# Mutating a minibinder against 8-oxo-dGTP diphosphatase

The target was a bacterial 8-oxo-dGTP diphosphatase.

Target sequence: MLRTIHRTIVSALIFSQDGKLLMGMKDPQKGGVYADCWHIPGGGIEEGEDEVSALQREIREEVGIDITNQKVRLVDDEGKGESEKTLSNGEKVLCKMDFHVYRVDLNQYVDEINTQLGDDLVKIEWVDVSRLENYKLTPPSQRLFEKLHLI

Starting minibinder: SEERERREAQAAEQLDIAIAGIIARPRREVEEAKGGSPERIEEIAREKGRKLVEAIRTILARV

Modelled complex:
């Protein structure tokens, strides 16, 4: 039986001015349970960070966008997930995750927004929300989008 | 009360996102109905209305 750890994951629904949603796909060679699935960008909270600071850091690292001057509004904090992880000391654990999802609206149209792939993602895409059902989504993203009536 | 206010604020954001997603495609769906009948346009309108009612009901029920 694996030892259980708990983490809060902060993630962002980032909308362009023309209403597209930013999504990413994990690099299958970098690990992760859902390597072929799309999700909204985000990650864990590091020591000394509050949730907004963690979100700003993760978005810059993963997709290259600076949101420090953008309003960040909490959308949902009831999402949950689980993943087996290997800690830096080699220990395998069951990581239970609580997802805190924020909304960020950018003041730019998609073709004006510069993104840059971080090391953890192989793809970034601005998605038409009417076509989200055509994407293979991580289970937490699937449940979030159903709750928001986007699928 | 503070927890209720937080849940209400979250529901407002969730509803805003849902409504924008349901409504924000009238141009695309109108273009798909281009050359179609008034019955096709009415069908599109009724489906959007159904989605709106469902979204409003389910999101507000969670408050």
């Amino acid at each position: 039986m694996l030892r259980t750890i708990h983490r809060t994951i902060v993630s962002a629904l980032i909308f362009s001015q023309d209403g597209k949603l930013l999504m990413g796909m994990k690099d299958p060679q970098k690990g992760g349970v859902y390597a072929d699935c799309w999700h909204i960008p985000g990650g864990g909270i590091e020591e000394g960070e509050d949730e907004v600071s963690a979100l700003q850091r993760e978005i810059r690292e993963e997709v290259g966008i600076d949101i420090t001057n953008q309003k960040v509004r909490l959308v949902d904090d009831e999402g949950k997930g689980e993943s087996e992880k290997t800690l830096s000391n080699g220990e395998k654990v069951l990581c239970k995750m609580d997802f805190h999802v924020y909304r960020v609206d950018l003041n730019q149209y998609v073709d004006e927004i510069n993104t840059q792939l971080g090391d953890d993602l192989v793809k970034i895409e601005w998605v038409d929300v009417s076509r989200l059902e055509n994407y293979k989504l991580t289970p937490p993203s699937q449940r979030l989008f159903e709750k928001l009536h986007l699928i | 009360s503070e927890e209720r206010e937080r849940r209400e604020a979250q529901a407002a954001e969730q509803l805003d996102i849902a409504i924008a997603g349901i409504i924000a495609r009238p141009r695309r769906e109108v273009e798909e109905a281009k050359g179609g009948s008034p019955e096709r346009i009415e069908e599109i309108a009724r489906e959007k209305g159904r989605k709106l009612v469902e979204a409003i009901r389910t999101i507000l029920a969670r408050v």

All structures and outcomes here are computed predictions, unconfirmed by experiment.

## Round 1: Q10H and E13I

Q10H and E13I, both in the binder's first helix, brought a large predicted loss against the starting design. Gln10 had rested on the target's Leu74 and Val75 and hydrogen-bonded to its Asp77, whereas histidine only grazed them. Ile13 still lay against the target's Arg73 and Val75 but could not replace Glu13's salt bridges to Arg73 and Arg103. Losing these polar contacts probably hurt.

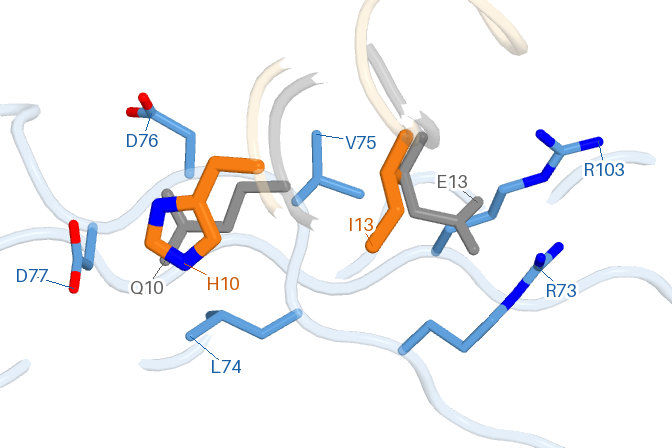
Q10H and E13I near target residues Arg73 to Asp77 and Arg103, with old side chains gray, new ones orange and target residues blue. Throughout, dashed lines are the polar contacts of just the one model drawn; the text goes by what most predictions agree on, which may be fewer bonds.

## Round 2: R28D, E54K and R62Y

With R28D, E54K and R62Y, the binder scored below the starting design. Reversing the charge at position 28 traded a salt bridge with the target's Asp128 for one with Arg131, leaving two acids close together. In the second helix, Lys54 settled against the target's His149, Tyr62 lost arginine's contacts with the target's Lys147, and Thr58's hydrogen bond to His149 disappeared.

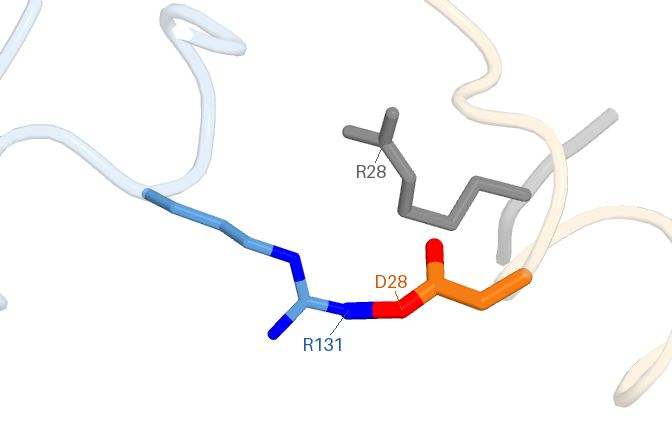
R28D beside the target's Arg131, with the old binder overlaid on the new pose.

## Round 3: R25L and I59N

The pair R25L and I59N was predicted to be very damaging. In the starting design, Arg25 touched the target's Ser130 and Ile59 its His149. The mutant could not be placed reliably on the target, so there were no new contacts to explain the loss.

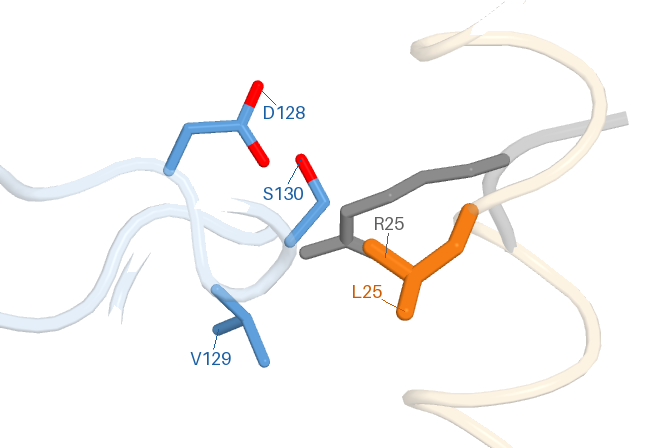
R25L with the target's Asp128, Val129 and Ser130.

## Round 4: Q10D and T58S

Q10D with T58S fell far below the starting design in silico, again without a trustworthy docked structure. Aspartate might be repelled by the target's Asp77, formerly Gln10's hydrogen-bond partner, and serine offers the target's His149 less surface than threonine. Both explanations are conjecture.

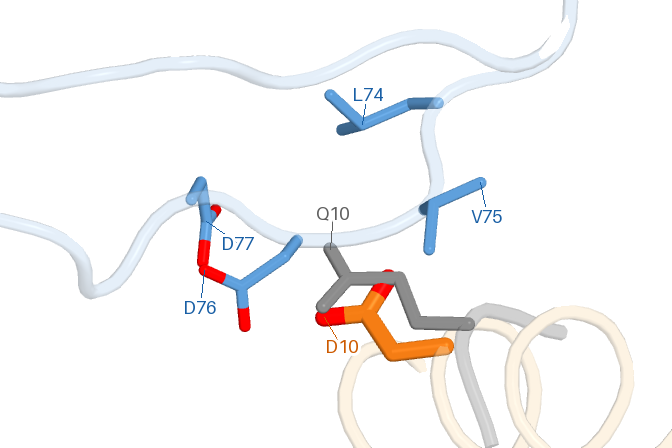
Q10D with target residues Leu74 to Asp77.

## Round 5: Q10M, A12K and T58D

Together, Q10M, A12K and T58D produced a predicted gain, and this design became the running best. Met10 gave up glutamine's hydrogen bond but stretched along the target's Leu74, Val75, Asp76 and Asp77, a surface that may suit a flexible, nonpolar side chain. Asp58 retained threonine's packing and hydrogen bond with the target's His149, while Lys12, like alanine, made no lasting contact.

Elsewhere, the binder's Arg6 reached the target's Leu74, and Asp16 lost its salt bridge to the target's Arg103. Methionine's broader contact is a plausible contributor, but no mutation was tested alone.

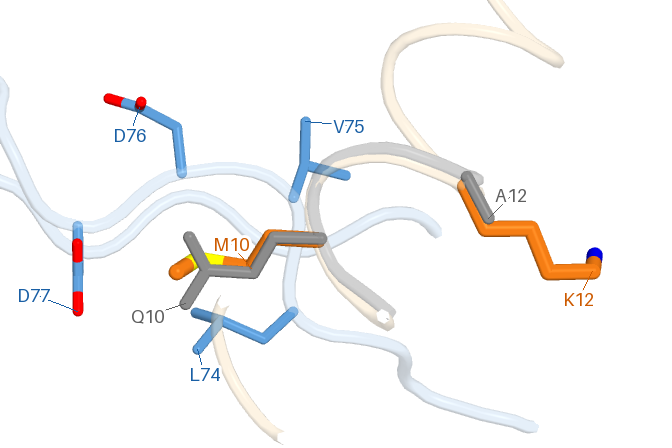
Q10M and A12K with target residues Leu74 to Asp77.

## Round 6: E5A and R62W

Adding E5A and R62W to the new running best made a poorer predicted binder. Position 5 had no stable contact before or after. Trp62 left the target's Lys147 to pack and hydrogen-bond with Glu78, and the binder's Ile59 came away from the target's His149. The new contact may not have repaid those losses.

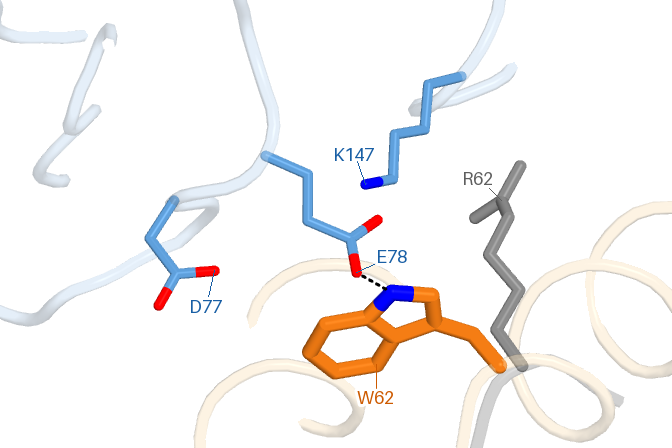
R62W with the target's Asp77, Glu78 and Lys147.

## Round 7: R6D and A55S

The R6D and A55S variant heavily underperformed the running best in silico. Arg6 had leaned on the target's Leu74 and formed a salt bridge with its Asp77. Aspartate did neither, as might be expected of a short acid near another acid. Ser55 only brushed the target's His149, where alanine had packed, and new contacts from the binder's Ala18, Ile22 and Ala24 apparently did not compensate.

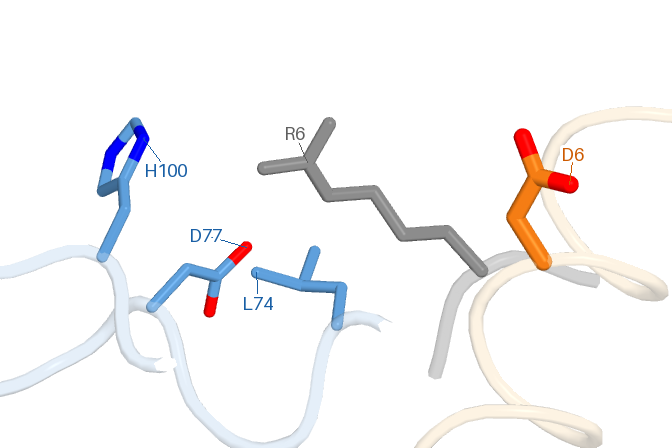
R6D with the target's Leu74, Asp77 and His100.

## Round 8: Q14L and R62D

Q14L plus R62D scored far below the running best. Leu14 touched the target's Val75, Lys147 and Leu148, but its hydrocarbon side chain could not reproduce Gln14's hydrogen bond to the Val75 backbone. Asp62 sat near the target's similarly charged Glu78. Either the missing bond or the repulsion could have mattered.

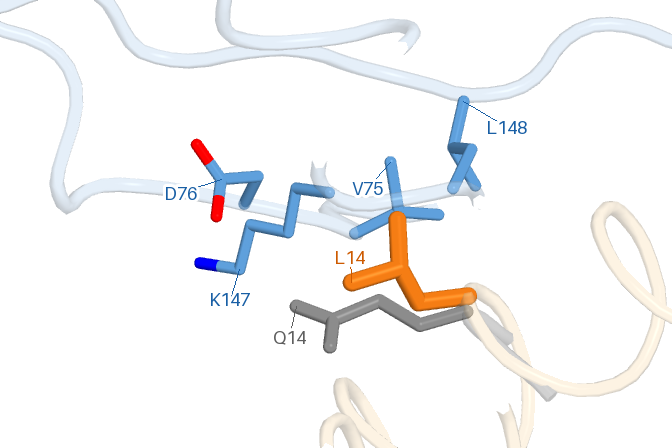
Q14L with the target's Val75, Asp76, Lys147 and Leu148.

## Round 9: R6I, E13Y and R62D

Combining R6I, E13Y and R62D led to a large predicted loss. Ile6 lost arginine's hold on the target's Leu74 and Asp77, and Asp62 again approached the target's Glu78. Tyr13, like isoleucine earlier, preserved packing but dropped the salt bridges to the target's Arg73 and Arg103, suggesting that this patch favors a negative charge over bulk.

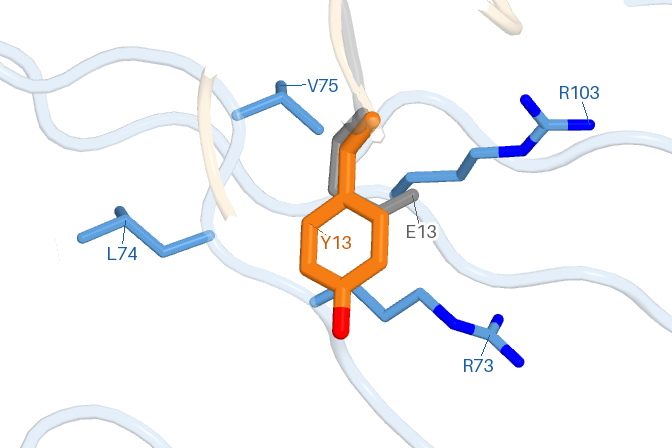
E13Y with the target's Arg73, Leu74, Val75 and Arg103.

## Round 10: R7N and R62W

R7N and R62W gave a much poorer predicted binder than the running best. Arg7 had formed a salt bridge with the target's Glu78, which the shorter, neutral asparagine could not maintain. Trp62 hardly reached Glu78 this time. The drop exceeded that of round 6, which shared R62W, hinting that Arg7 was useful.

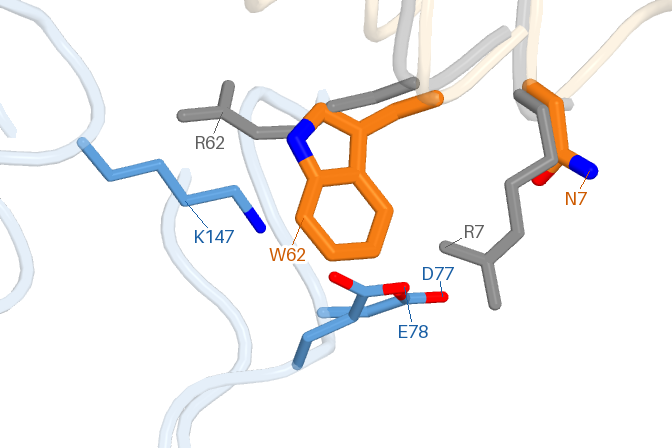
R7N and R62W with the target's Asp77, Glu78 and Lys147.

## Round 11: R7A and R62L

At the same positions, R7A and R62L were predicted to be strongly damaging. Alanine also forfeited the salt bridge to the target's Glu78, and Leu62 made only glancing contact with the target's Lys147. This again fit a preference for positive charge at position 7, without isolating it.

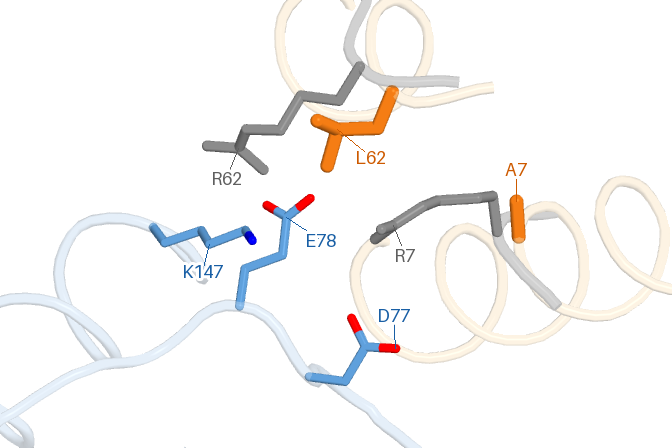
R7A and R62L with the target's Asp77, Glu78 and Lys147.

## Round 12: R6M, E54A and R62Q

A design carrying R6M, E54A and R62Q underperformed the running best in silico. Contact with the target thinned at all three sites: Met6 skimmed Leu74 and Asp77 without a salt bridge, Ala54 scarcely met His149, and Gln62 scarcely met Lys147. Several small losses may have added up.

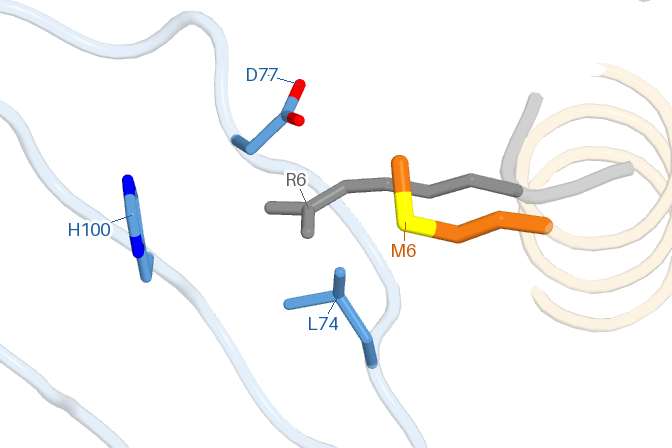
R6M with the target's Leu74, Asp77 and His100.

## Round 13: M10Q and D58E

M10Q and D58E put the design far below the running best in silico. The restored Gln10 recovered its hydrogen bond to the target's Asp77 but packed only against Leu74 and Val75, and the binder's Arg6 slipped off Leu74. Glu58 made the same kinds of contact with the target's His149 as aspartate had. That points toward the value of methionine, though the longer acid could also have cost something.

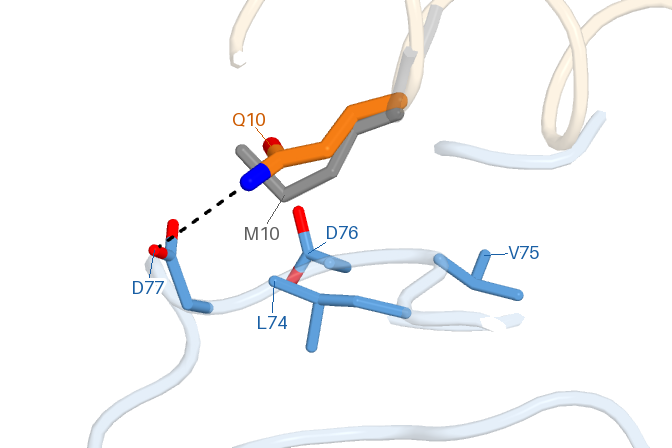
M10Q with target residues Leu74 to Asp77.

## Round 14: D16W and E54P

For D16W with E54P, the predicted loss was large. Trp16 lay against the target's Arg103, which aspartate had only just reached, but Pro54 lost contact with the target's His149 and Ile17 with the target's Phe15. Proline lacks the backbone hydrogen that helices rely on, so it may also have disturbed the second helix.

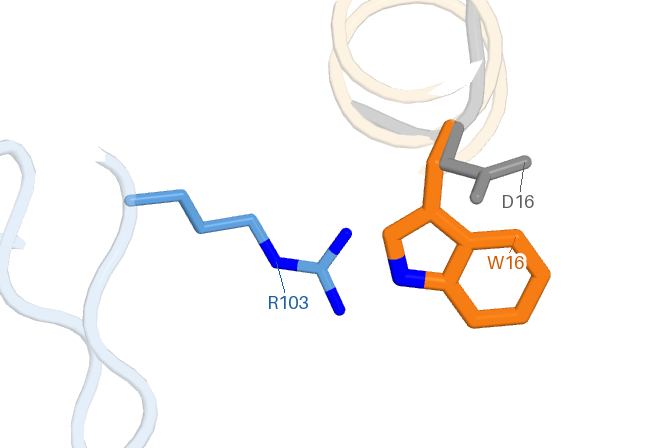
D16W beside the target's Arg103.

## Round 15: R7H, A18N and I59V

The triple mutant R7H, A18N and I59V was a far poorer predicted binder. His7 lost the salt bridge to the target's Glu78. Asn18 moved against the target's His149, while the binder's Ala55, Asp58 and shortened Val59 all lost contact with it. One added contact seems to have been a bad exchange for much of the second helix's grip.

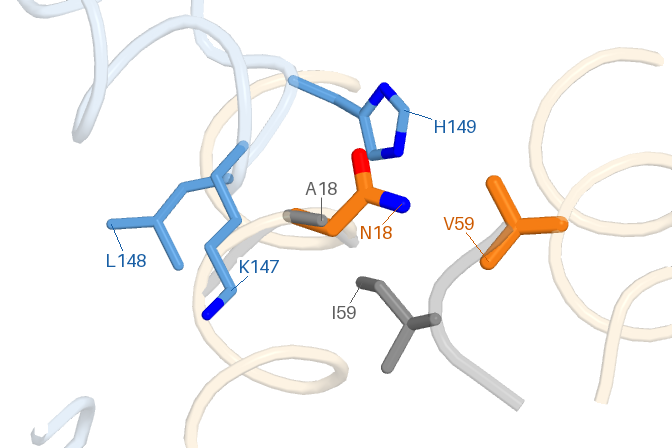
A18N and I59V with the target's Lys147, Leu148 and His149.

## Round 16: M10I and I22L

M10I and I22L scored below the running best. Ile10 touched only the target's Leu74, where methionine had extended to Asp77, and Leu22 lost a faint contact with the target's His149. Isoleucine is nonpolar but shorter and branched, so reach may matter at position 10 as well as hydrophobicity.

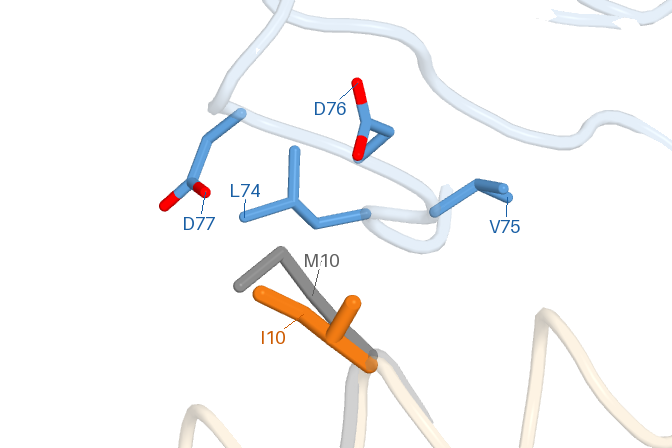
M10I with target residues Leu74 to Asp77.

## Round 17: P26Y and R62W

P26Y with R62W outperformed the running best in silico and replaced it. Neither new side chain held a lasting contact, although Pro26 had touched the target's Ser130 and Arg62 its Lys147. Instead, the binder's Arg25 gained a hydrogen bond to the target's backbone at His149, and Arg28 gained packing and a backbone hydrogen bond at the target's Ser130.

Removing a helical proline may have let these neighbors settle. R62W had accompanied losses in rounds 6 and 10, which hints at P26Y, but that mutation was never tried alone. The Arg25 bond also appeared in round 10, so the contacts explain the gain only partly.

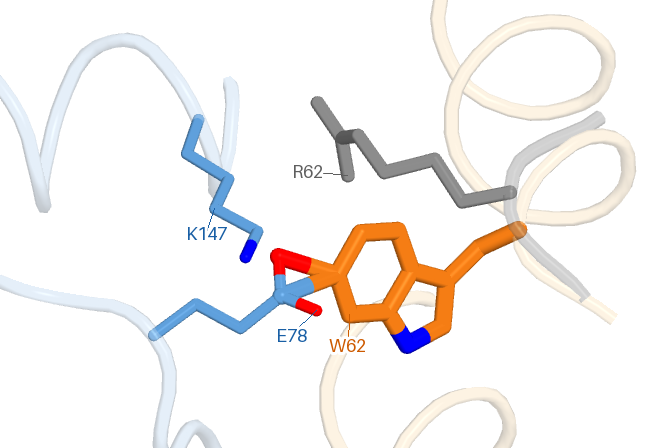
R62W with the target's Glu78 and Lys147.

## The design with Q10M, A12K, P26Y, T58D and R62W

The overall best design combined the mutations of rounds 5 and 17. It was a far better predicted binder than the start, with a confidently modelled interface.

Final sequence: SEERERREAMAKEQLDIAIAGIIARYRREVEEAKGGSPERIEEIAREKGRKLVEAIRDILAWV

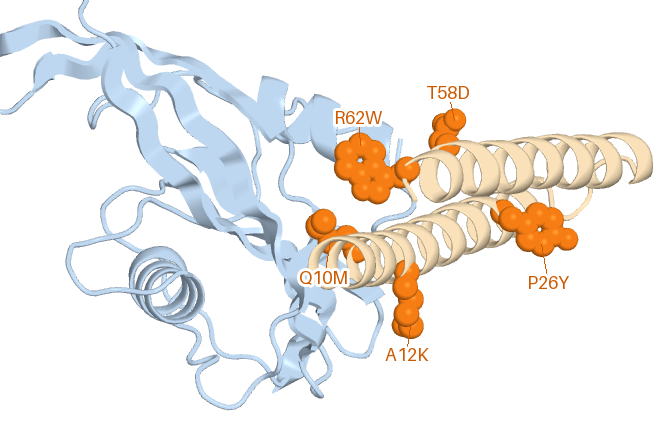
The final complex, with the target pale blue, the binder pale orange and side chains that differ from the start as orange spheres.

## What this target wants from a binder

Because mutations always came in groups, preferences at single positions are inferences. Along target residues Arg73 to Glu78, the predictions favor a helix with complementary charges: Arg6 for the target's Asp77, Arg7 for its Glu78, and Glu13 for its Arg73 and Arg103. They also favor a long, flexible, nonpolar Met10 and a Gln14 that hydrogen-bonds to the target's Val75 backbone. The binder's Ile17, never varied, supplies hydrophobic contact with the target's Val75, Leu148 and Leu150.

Around the target's His149, the favored arrangement has Glu54, a small Ala55 and a hydrogen-bonding Asp58 from the second helix. The binder's Arg25 bonds to the nearby target backbone, while its Arg28 and Glu32 form salt bridges with the target's Glu133 and Arg131, respectively. Position 26 may do better without proline, and position 62 need not touch the target.

The predictions argue against placing acids beside the target's Asp77, Glu78 or Asp128, giving up the polar contacts of binder positions 6, 7, 13 and 14, shortening Met10, or loosening the second helix's hold on the target's His149.